Engineer: The target is frataxin, an intracellular iron chaperone from Bacillus subtilis, and the binder is an antibody Fv.

Target sequence: MDVFSEYLAGIADPFHRERTEEVLTWIKNKYPNLHTEIKWNQPMFTDHGTFIIGFSVSKKHLAVAPEKVTIAHVEDDIVKAGYDYTEQLIRIPWNGPVDYTLLEKMIEFNILDKADCSTFWRK

Starting design: VH: QVQLVQSGAEVKKPGSSVKVSCKASGYTFKDSYIEWVRQAPGQGLEWMGIIDPKYGVADYNQRFKGRVTITADESTSTAYMELSSLRSEDTAVYYCARSDAYGNYIIDLWGQGTLVTVSS VL: DIVMTQTPLSLSVTPGQPASISCRSSQSVDDIFGDISMHWYLQKPGQSPQLLIYEISNRASGVPDRFSGSGSGTDFTLKISRVEAEDVGVYYCMQEAPDTTTFGQGTKLEIK

In silico complex, binder last:
């Protein structure tokens, strides 16, 4: 857990730290071609220089940011998972399960849809 | 009826401890957080800490430096806040509050408050 | 370590007139992804606090539309378009960060 180690150490709640580490490690292992970065103080994964998925920690949830297009694409799956969400992010409560199938859908959609993307964010 | 009912007022001497209870009813206790907030007479609100009753995990305001212990008993749907080494400035109304609203665990329900008076 | 500073600390308003309360945080309450952690509470005389506005601008259930919240970054405002007698109490802003939760000092609203 190279670039994420200092970020994870900064999470005071040991349960939140463990859950966040599990999610980040799972993505790193499943998608080894994604580059790991800390930008704007937040952990994220990129592919050929474009943003794929990012995370932030709050007191009550892990926020997942896959860009607006992707939220719209998987909205039915977010609702089925029972997560609160905005146009920009999904909130995974610490006291509930992580829907890894939803994470797979978002990451794989972004890898494919942004294969020709030459900017950090979608235009 | 969704409610939080707290234990009654207490008068304590400096250096002692107090333990306030907060009994939840009308909802699934383990699915929400319980937070503790105090209010000294004529003063504002001060956050003390939070517990996740599902995992028994608590987190605290560093201002109390280990004087606060928050616990939960799922079998009785009751949360507890214990404040040790009491001082006169700990005289306050102590509230428990549930965090469950709007899918993001925002505080939406408060107990009636428990007055703790610390006097010599 | 986030400090929430409210202004004014006291407000006296003629019924039917607007009111505005400011809250300033020492650090931004949202992140690059827009995860917002700033809320407003009202404590009416003799009562426990109640949720008024969540995540800057969303009214809690049962809150009249004369209440609105706005702001970003470090500067936030609660507005009451037409103050009514039932609005009397102390208004608190609150932020929630991973390792701390902080209330502003409170703004007492009175009817004159």
């Amino acid at each position: 857990m190279d670039v994420f180690s200092e970020y994870l150490a900064g999470i005071a709640d040991p349960f939140h730290r463990e859950r966040t580490e599990e999610v980040l490690t799972w993505i790193k292992n499943k998608y080894p071609n994604l580059h790991t970065e800390i930008k704007w103080n937040q952990p994220m994964f990129t592919d050929h220089g474009t943003f794929i998925i990012g995370f932030s920690v709050s007191k009550k949830h892990l926020a997942v940011a896959p860009e607006k297009v992707t939220i719209a694409h998987v909205e039915d799956d977010i609702v089925k998972a029972g997560y609160d969400y905005t146009e920009q992010l999904i909130r995974i409560p610490w006291n509930g399960p992580v829907d890894y199938t939803l994470l797979e859908k978002m990451i794989e959609f972004n890898i494919l849809d942004k294969a020709d993307c030459s900017t950090f964010w979608r235009k | 009826q969704v409610q939080l009912v707290q234990s009654g007022a207490e008068v304590k001497k400096p250096g002692s401890s107090v333990k306030v209870s907060c009994k939840a009813s009308g909802y699934t206790f383990k699915d929400s957080y319980i937070e503790w907030v105090r209010q000294a007479p004529g003063q504002g609100l001060e956050w003390m800490g939070i517990i996740d009753p599902k995992y028994g995990v608590a987190d605290y305001n560093q201002r109390f430096k280990g004087r606060v212990t928050i616990t939960a008993d799922e079998s009785t749907s009751t949360a507890y806040m214990e404040l040790s080494s009491l001082r006169s400035e700990d005289t306050a109304v102590y509230y428990c509050a549930r965090s469950d609203a709007y899918g993001n665990y925002i505080i939406d329900l408060w107990g009636q408050g428990t007055l703790v008076t610390v006097s010599s | 370590d986030i400090v929430m500073t409210q202004t004014p600390l006291s407000l006296s308003v003629t019924p039917g007139q607007p009111a505005s309360i400011s809250c300033r945080s020492s650090q931004s309450v949202d992140d690059i992804f827009g995860d917002i952690s700033m809320h407003w509470y009202l404590q009416k005389p003799g009562q426990s606090p109640q949720l008024l506005i969540y995540e800057i601008s969303n009214r809690a259930s049962g809150v009249p539309d004369r209440f609105s919240g706005s702001g970003s970054g470090t500067d936030f405002t609660l507005k009451i378009s037409r103050v009514e007698a039932e609005d009397v109490g102390v208004y608190y802003c609150m932020q929630e960060a991973p390792d701390t939760t902080t209330f502003g000092q409170g703004t007492k609203l009175e009817i004159k």

Where does the antibody sit?

Analyst: It covers a face of the target's sheet, including Q42, S56, H61 and R91, and the loops carrying K59, K60 and N95. I label antibody residues heavy or light; all others are the target's. Numbering is sequential along each chain, with no antibody scheme. Every structure, and every gain, loss or lack of change, is computed rather than measured.

Engineer: What happens with heavy V57T and light F33I?

Analyst: Heavy V57 grazes D13, while light F33 lies across Q42, M44, F51, G54, F55 and A65. The variant scores far below the starting design. It has no reliable modelled pose, so contacts cannot explain the drop, and neither replacement can be singled out.

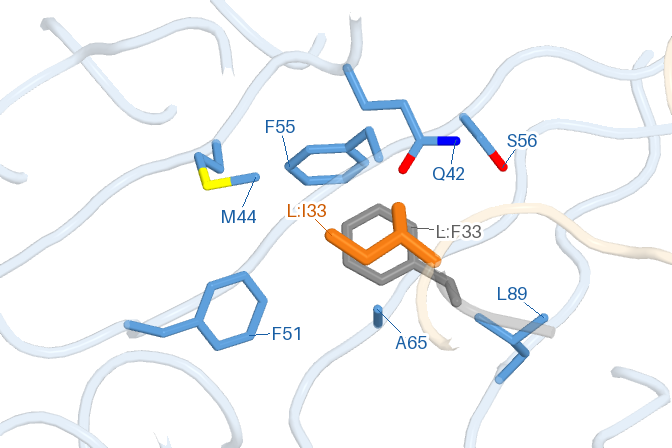
Light F33I, with the old side chain gray, the new one orange and target residues, including Q42, M44 and F51, blue. Dashes in these pictures mark polar contacts in a single prediction; some don't hold up in repeat predictions, and the text doesn't count them.

Engineer: And heavy D52N with heavy N104P?

Analyst: Heavy D52 just reaches N95, and heavy N104 rests against R91. The pair is expected to enhance affinity greatly and becomes the current lead. Heavy N52 hydrogen-bonds to N95, which heavy Y102 now also touches. Heavy P104 only brushes D84, while heavy Y105 takes up contact with R91. An amide may suit N95 and proline may stiffen the loop, though their shares are unknown.

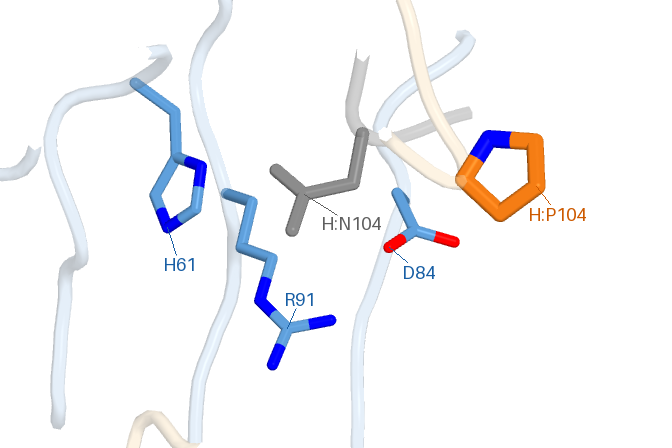
Heavy N104P beside target H61, D84 and R91.

Engineer: What about heavy Y102T and light D99Y?

Analyst: Heavy Y102 leans on P93 and N95, and the backbone of light D99 hydrogen-bonds to K59. Predicted binding is essentially unchanged, so the current lead stays. The threonine hardly reaches D84 and P93, while the new tyrosine meets target I11 and V57. Contact gained at one edge may offset contact lost at another.

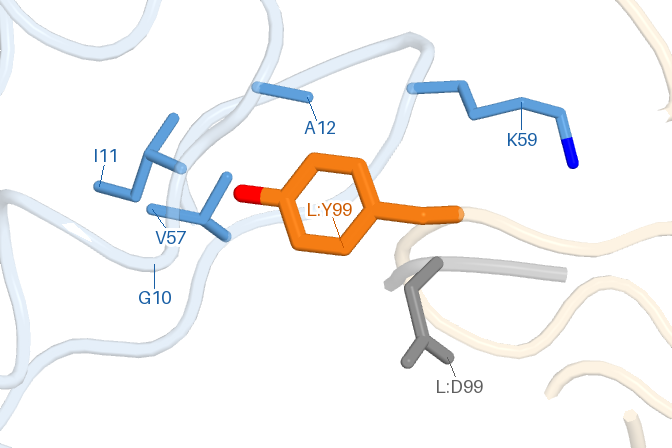
Light D99Y near target I11, V57 and K59, with the old binder overlaid on the new pose.

Engineer: How do heavy N52H, A101V and Y105Q fare?

Analyst: Heavy N52 bonds to N95, and heavy A101 skims K60, P93 and N95. Heavy Y105 contacts K60, H61, D84 and R91. The combination is predicted to be deleterious. Histidine keeps a bond to N95, and valine fits against P93 and N95. Glutamine bonds to K60 and H61 but leaves D84 and R91. Losses elsewhere, including heavy W47 against K59 and heavy I50 against K60, may outweigh the gains.

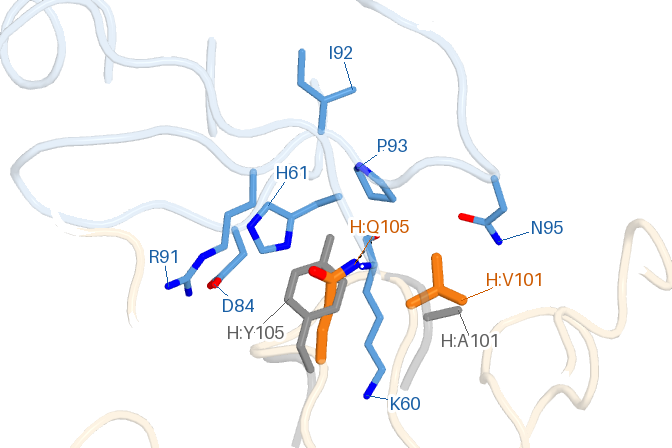
Heavy Y105Q and A101V among target K60, H61, P93 and N95.

Engineer: What do heavy I50W and light I36D do?

Analyst: Heavy I50 sits against K60, and light I36 lightly touches R91. Predicted binding is sharply reduced. The tryptophan meets H16 and K59 instead, and the aspartate finds no steady partner. Heavy N52 and K54 lose their bonds to N95, as does heavy S99 to K60, suggesting that the added bulk displaces its neighbours.

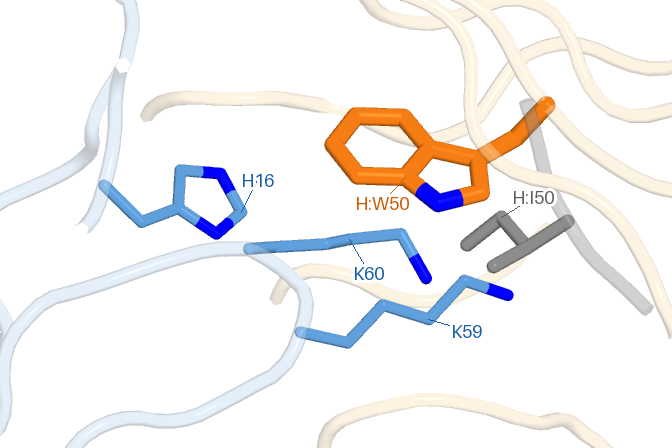
Heavy I50W with target H16, K59 and K60.

Engineer: What about heavy Y105F together with light F33I?

Analyst: Heavy Y105 lies against K60, H61, D84 and R91, and light F33 covers the sheet around F51. This variant scores above the current lead and takes its place. Heavy F105 trades D84 for P93, which may suit a less polar ring. Light I33 keeps only Q42 and A65, but K59 gains a salt bridge from light E96 and backbone bonds from light A97 and P98, while losing one from light D99. That firmer hold may help. Evidently light F33I can be tolerated, depending on its company.

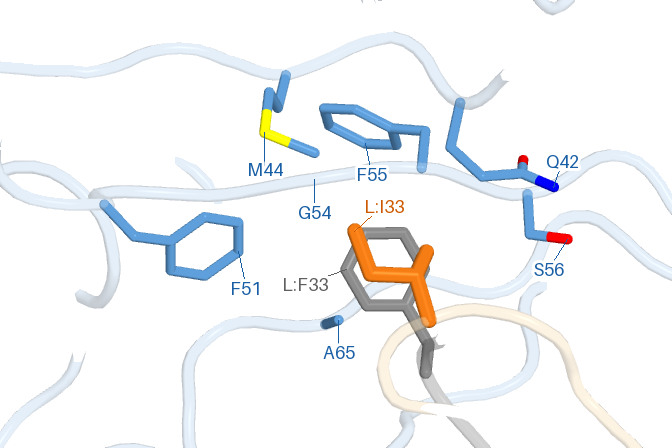
Light F33I over target Q42, F51 and A65.

Engineer: And heavy F105W with light E96Q?

Analyst: Heavy F105 touches K60, H61, R91 and P93, while light E96 forms salt bridges with K59 and K60. These replacements are expected to reduce affinity greatly. Tryptophan keeps the ring's contacts and adds D84, but glutamine offers only a hydrogen bond to K60. The missing charge is the likelier cause, even though heavy D59 now pairs with K59.

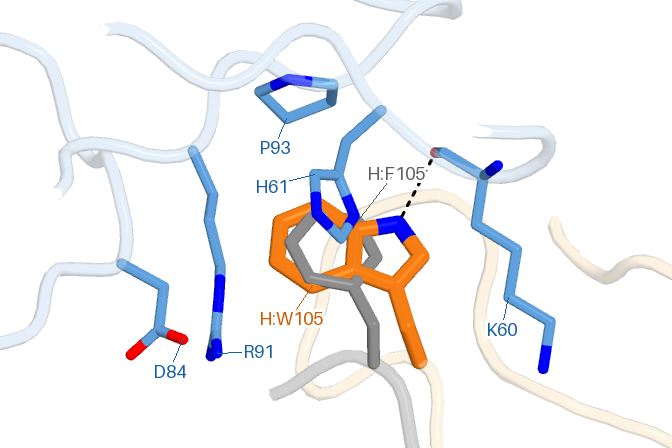
Heavy F105W among target K60, H61, D84, R91 and P93.

Engineer: What comes of heavy K54V and heavy G103M?

Analyst: Heavy K54 hydrogen-bonds to the backbone of N95, and heavy G103 grazes D84. The variant scores below the current lead. Valine touches N95 without the bond, and methionine reaches G82, Y83 and D84. Heavy Y102 also leaves N95, so a looser hold there, or the loss of glycine's flexibility, may cost more than methionine adds.

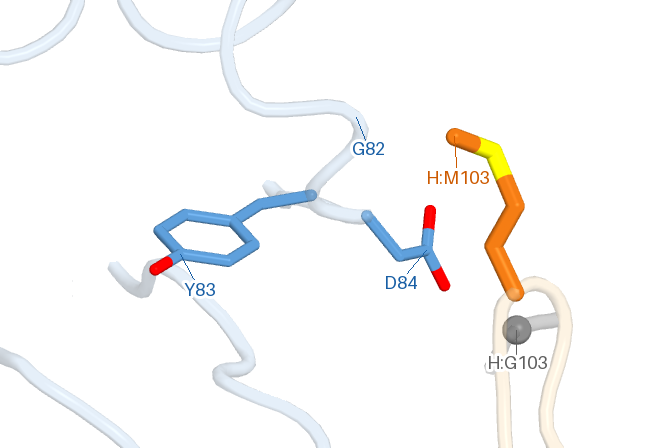
Heavy G103M beside target G82, Y83 and D84.

Engineer: How about light I32M and light E96W?

Analyst: Light I32 rests on W121, and light E96 pairs with K59 and K60. The prediction is strongly deleterious, with no dependable pose to inspect. Putting a large neutral ring where an acid meets these lysines is a plausible cause, although the methionine may contribute.

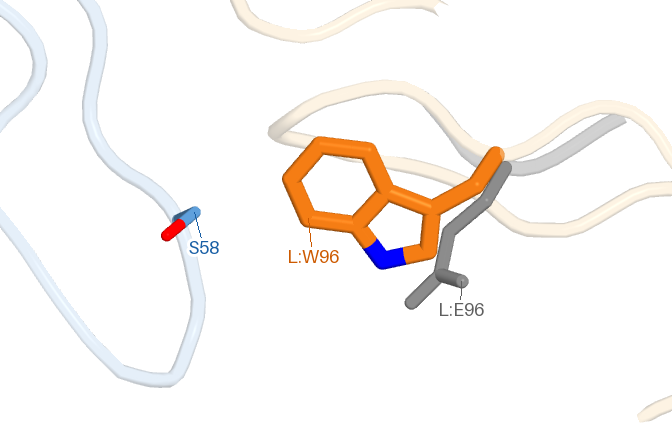
Light E96W near target S58, with the old binder overlaid on the new pose.

Engineer: And light I32V with light D35I?

Analyst: Light I32 contacts W121. Light D35 hydrogen-bonds to H61, touches L89 and forms a salt bridge with R91. Predicted binding is reduced. Valine shifts to W40, and isoleucine settles against S56, A63 and L89. That nonpolar contact probably fails to repay the aspartate's polar bonds, even with light S37 now bonding to R91.

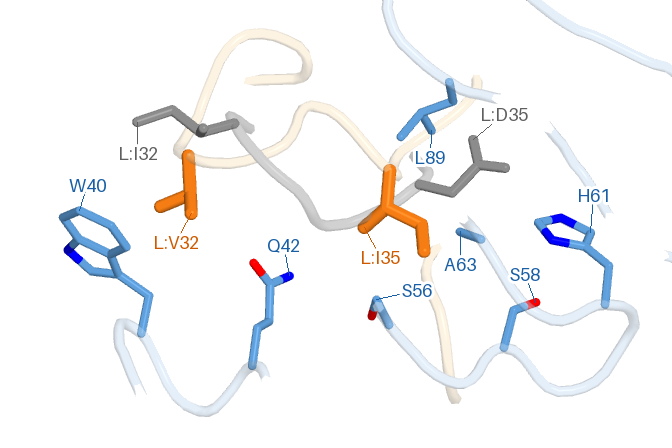
Light D35I and I32V with target W40, S56, H61, A63 and L89.

Engineer: What happens with heavy N52S, heavy I106D and light D35W?

Analyst: Heavy N52 bonds to N95, heavy I106 brushes K60, and light D35 engages H61, L89 and R91. This set scores far below the current lead, and its placement on the target is uncertain. Disturbing the polar partners of both N95 and R91 could be responsible, but there are no trustworthy contacts to check.

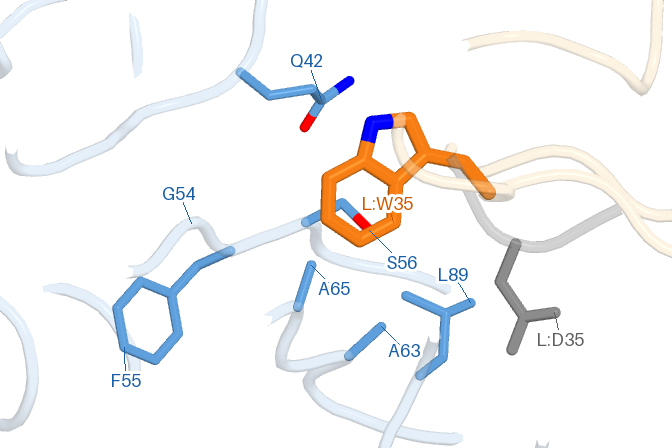
Light D35W near target Q42, S56, A63 and L89.

Engineer: What about light E96D and light T101I?

Analyst: Light E96 bridges K59 and K60, and light T101 hydrogen-bonds to K59. Predicted binding is greatly reduced, and no convincing pose emerges. Aspartate keeps the charge but has less reach, while isoleucine lacks threonine's hydroxyl. I infer that the exact placement of polar groups around these lysines matters.

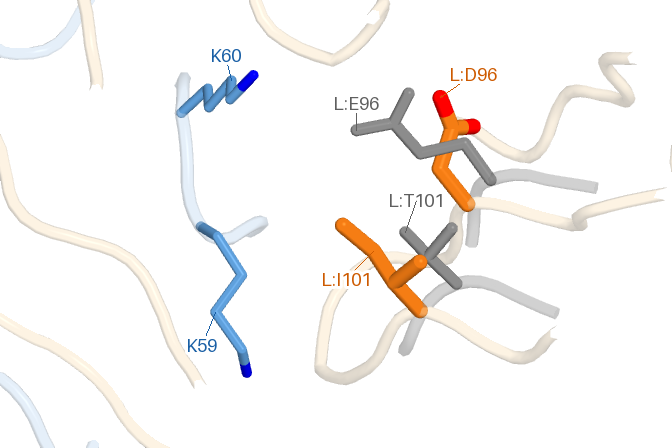
Light E96D and T101I beside target K59 and K60.

Engineer: How do heavy F105V and light I33F fare?

Analyst: Heavy F105 spans K60, H61, R91 and P93, and light I33 touches Q42 and A65. Together they are expected to reduce affinity substantially. Light F33 regains its broad footprint on the sheet, but heavy V105 reaches only K60, and heavy W47 and I50 lose their lysine contacts. Valine is probably too short for this space.

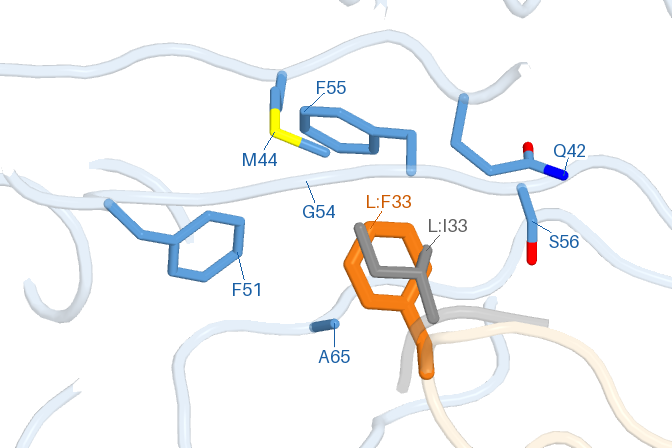
Light I33F over target Q42, M44, F51 and F55.

Engineer: And heavy S99T with light I32P and G34I?

Analyst: Heavy S99 hydrogen-bonds to K60, light I32 meets W121, and light G34 skims S56 and L89. Predicted binding is improved, making this the current lead. Threonine keeps the bond and also presses against K60, proline retains W121, and light I34 reaches Q42. The backbones of light D31 and I33 gain bonds to Q88 and S56, respectively. A stiffer light-chain loop and a snugger fit at K60 may both contribute.

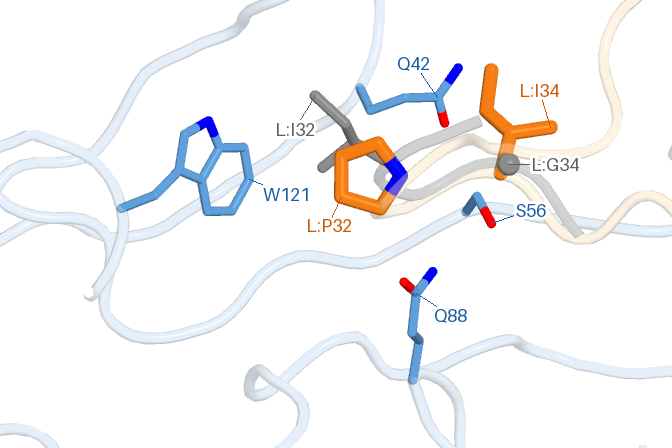
Light I32P and G34I with target Q42, S56, Q88 and W121.

Engineer: What about heavy K54V, light I33F and light T101S?

Analyst: Heavy K54 bonds to the N95 backbone, light I33 contacts Q42, F55, S56, A65 and W121, and light T101 bonds to K59. The set is predicted to be neutral and is not kept. Valine loses the N95 bond, phenylalanine adds W40, M44 and F51 while leaving F55, and serine's hydroxyl preserves the K59 bond. Gains and losses may cancel.

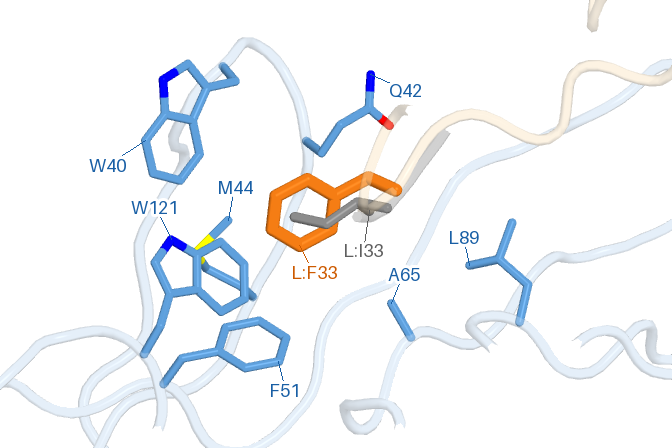
Light I33F among target W40, Q42, M44, F51 and W121.

Engineer: What do heavy D59W and heavy F105Q do?

Analyst: Heavy D59 hardly touches target K59, while heavy F105 lies against K60, H61, D84, R91 and P93. The variant scores about level with the current lead, which stays. Tryptophan contacts H16 and K59, and glutamine hydrogen-bonds to K60 and H61. Those bonds, the tryptophan's added surface, or both may make up for the lost ring.

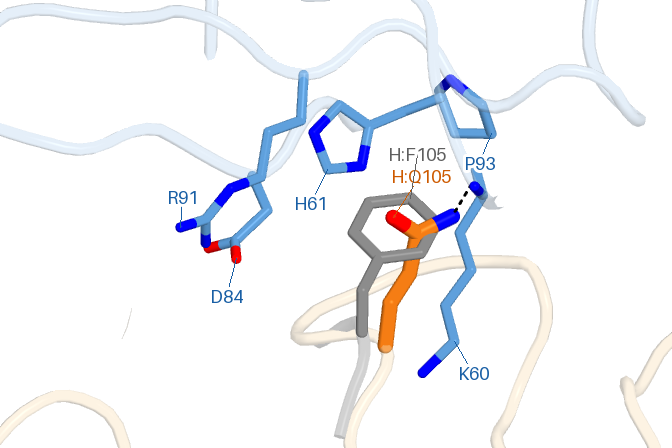
Heavy F105Q beside target K60, H61 and R91.

Engineer: And heavy F105Y with light A97Q?

Analyst: Heavy F105 has those same neighbours, and light A97 bonds to K59 through its backbone. Predicted binding is about unchanged, so neither replacement is kept. Tyrosine holds the ring's contacts except P93, and glutamine retains the backbone bond, which likely depends little on the side chain.

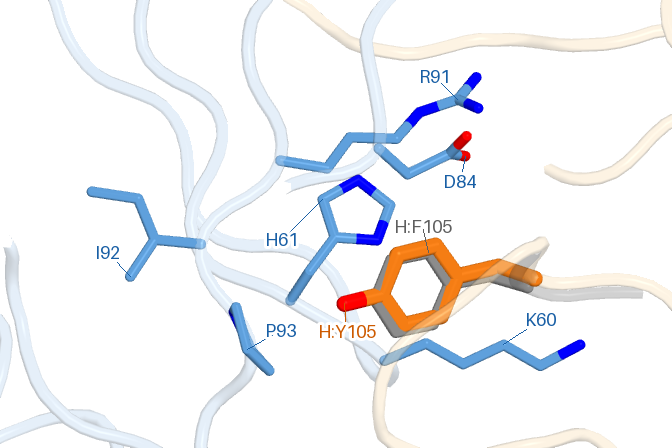
Heavy F105Y among target K60, H61, D84, R91 and P93.

Engineer: Which design comes out best overall?

Analyst: The one carrying heavy D52N, S99T, N104P and Y105F with light I32P, F33I and G34I. It scores far above the start, and its interface is predicted with confidence.

Final design: VH: QVQLVQSGAEVKKPGSSVKVSCKASGYTFKDSYIEWVRQAPGQGLEWMGIINPKYGVADYNQRFKGRVTITADESTSTAYMELSSLRSEDTAVYYCARTDAYGPFIIDLWGQGTLVTVSS VL: DIVMTQTPLSLSVTPGQPASISCRSSQSVDDPIIDISMHWYLQKPGQSPQLLIYEISNRASGVPDRFSGSGSGTDFTLKISRVEAEDVGVYYCMQEAPDTTTFGQGTKLEIK

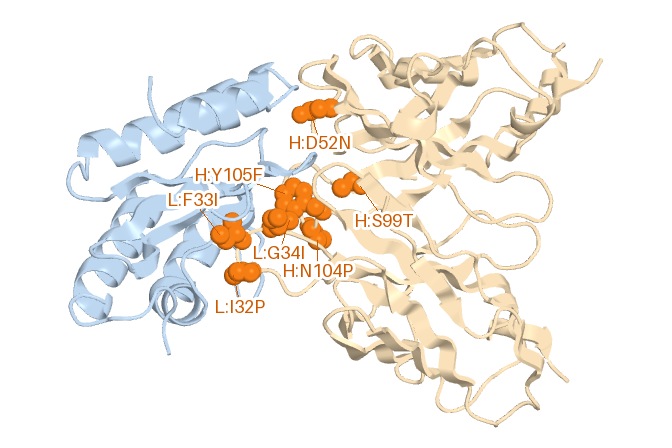
The whole final complex, with the target pale blue, the binder pale orange and side chains that differ from the start as orange spheres.

Engineer: So what does this target want from a binder?

Analyst: The predictions favor acids facing its basic residues: light E96 at K59 and K60, heavy E35 at K60, and light D35 and E55 at R91. Small hydroxyl side chains at heavy 99 and light 101, with nearby light-chain backbone bonds, complete the hold on the lysines. N95 suits hydrogen-bonding partners such as heavy N52 and K54.

At heavy 105 they favor enough reach to span K60 and H61: phenylalanine or tyrosine, with glutamine tolerated in one combination. Light 32 to 34 suit nonpolar residues against Q42, A65 and W121, and either isoleucine or phenylalanine can serve at light 33. Prolines at heavy 104 and light 32 both accompany predicted gains.

They disfavor variants that neutralize or shorten light E96, make light D35 hydrophobic, crowd heavy 50 or shrink heavy 105 to valine. Because the replacements always come in groups, each of these preferences remains an inference.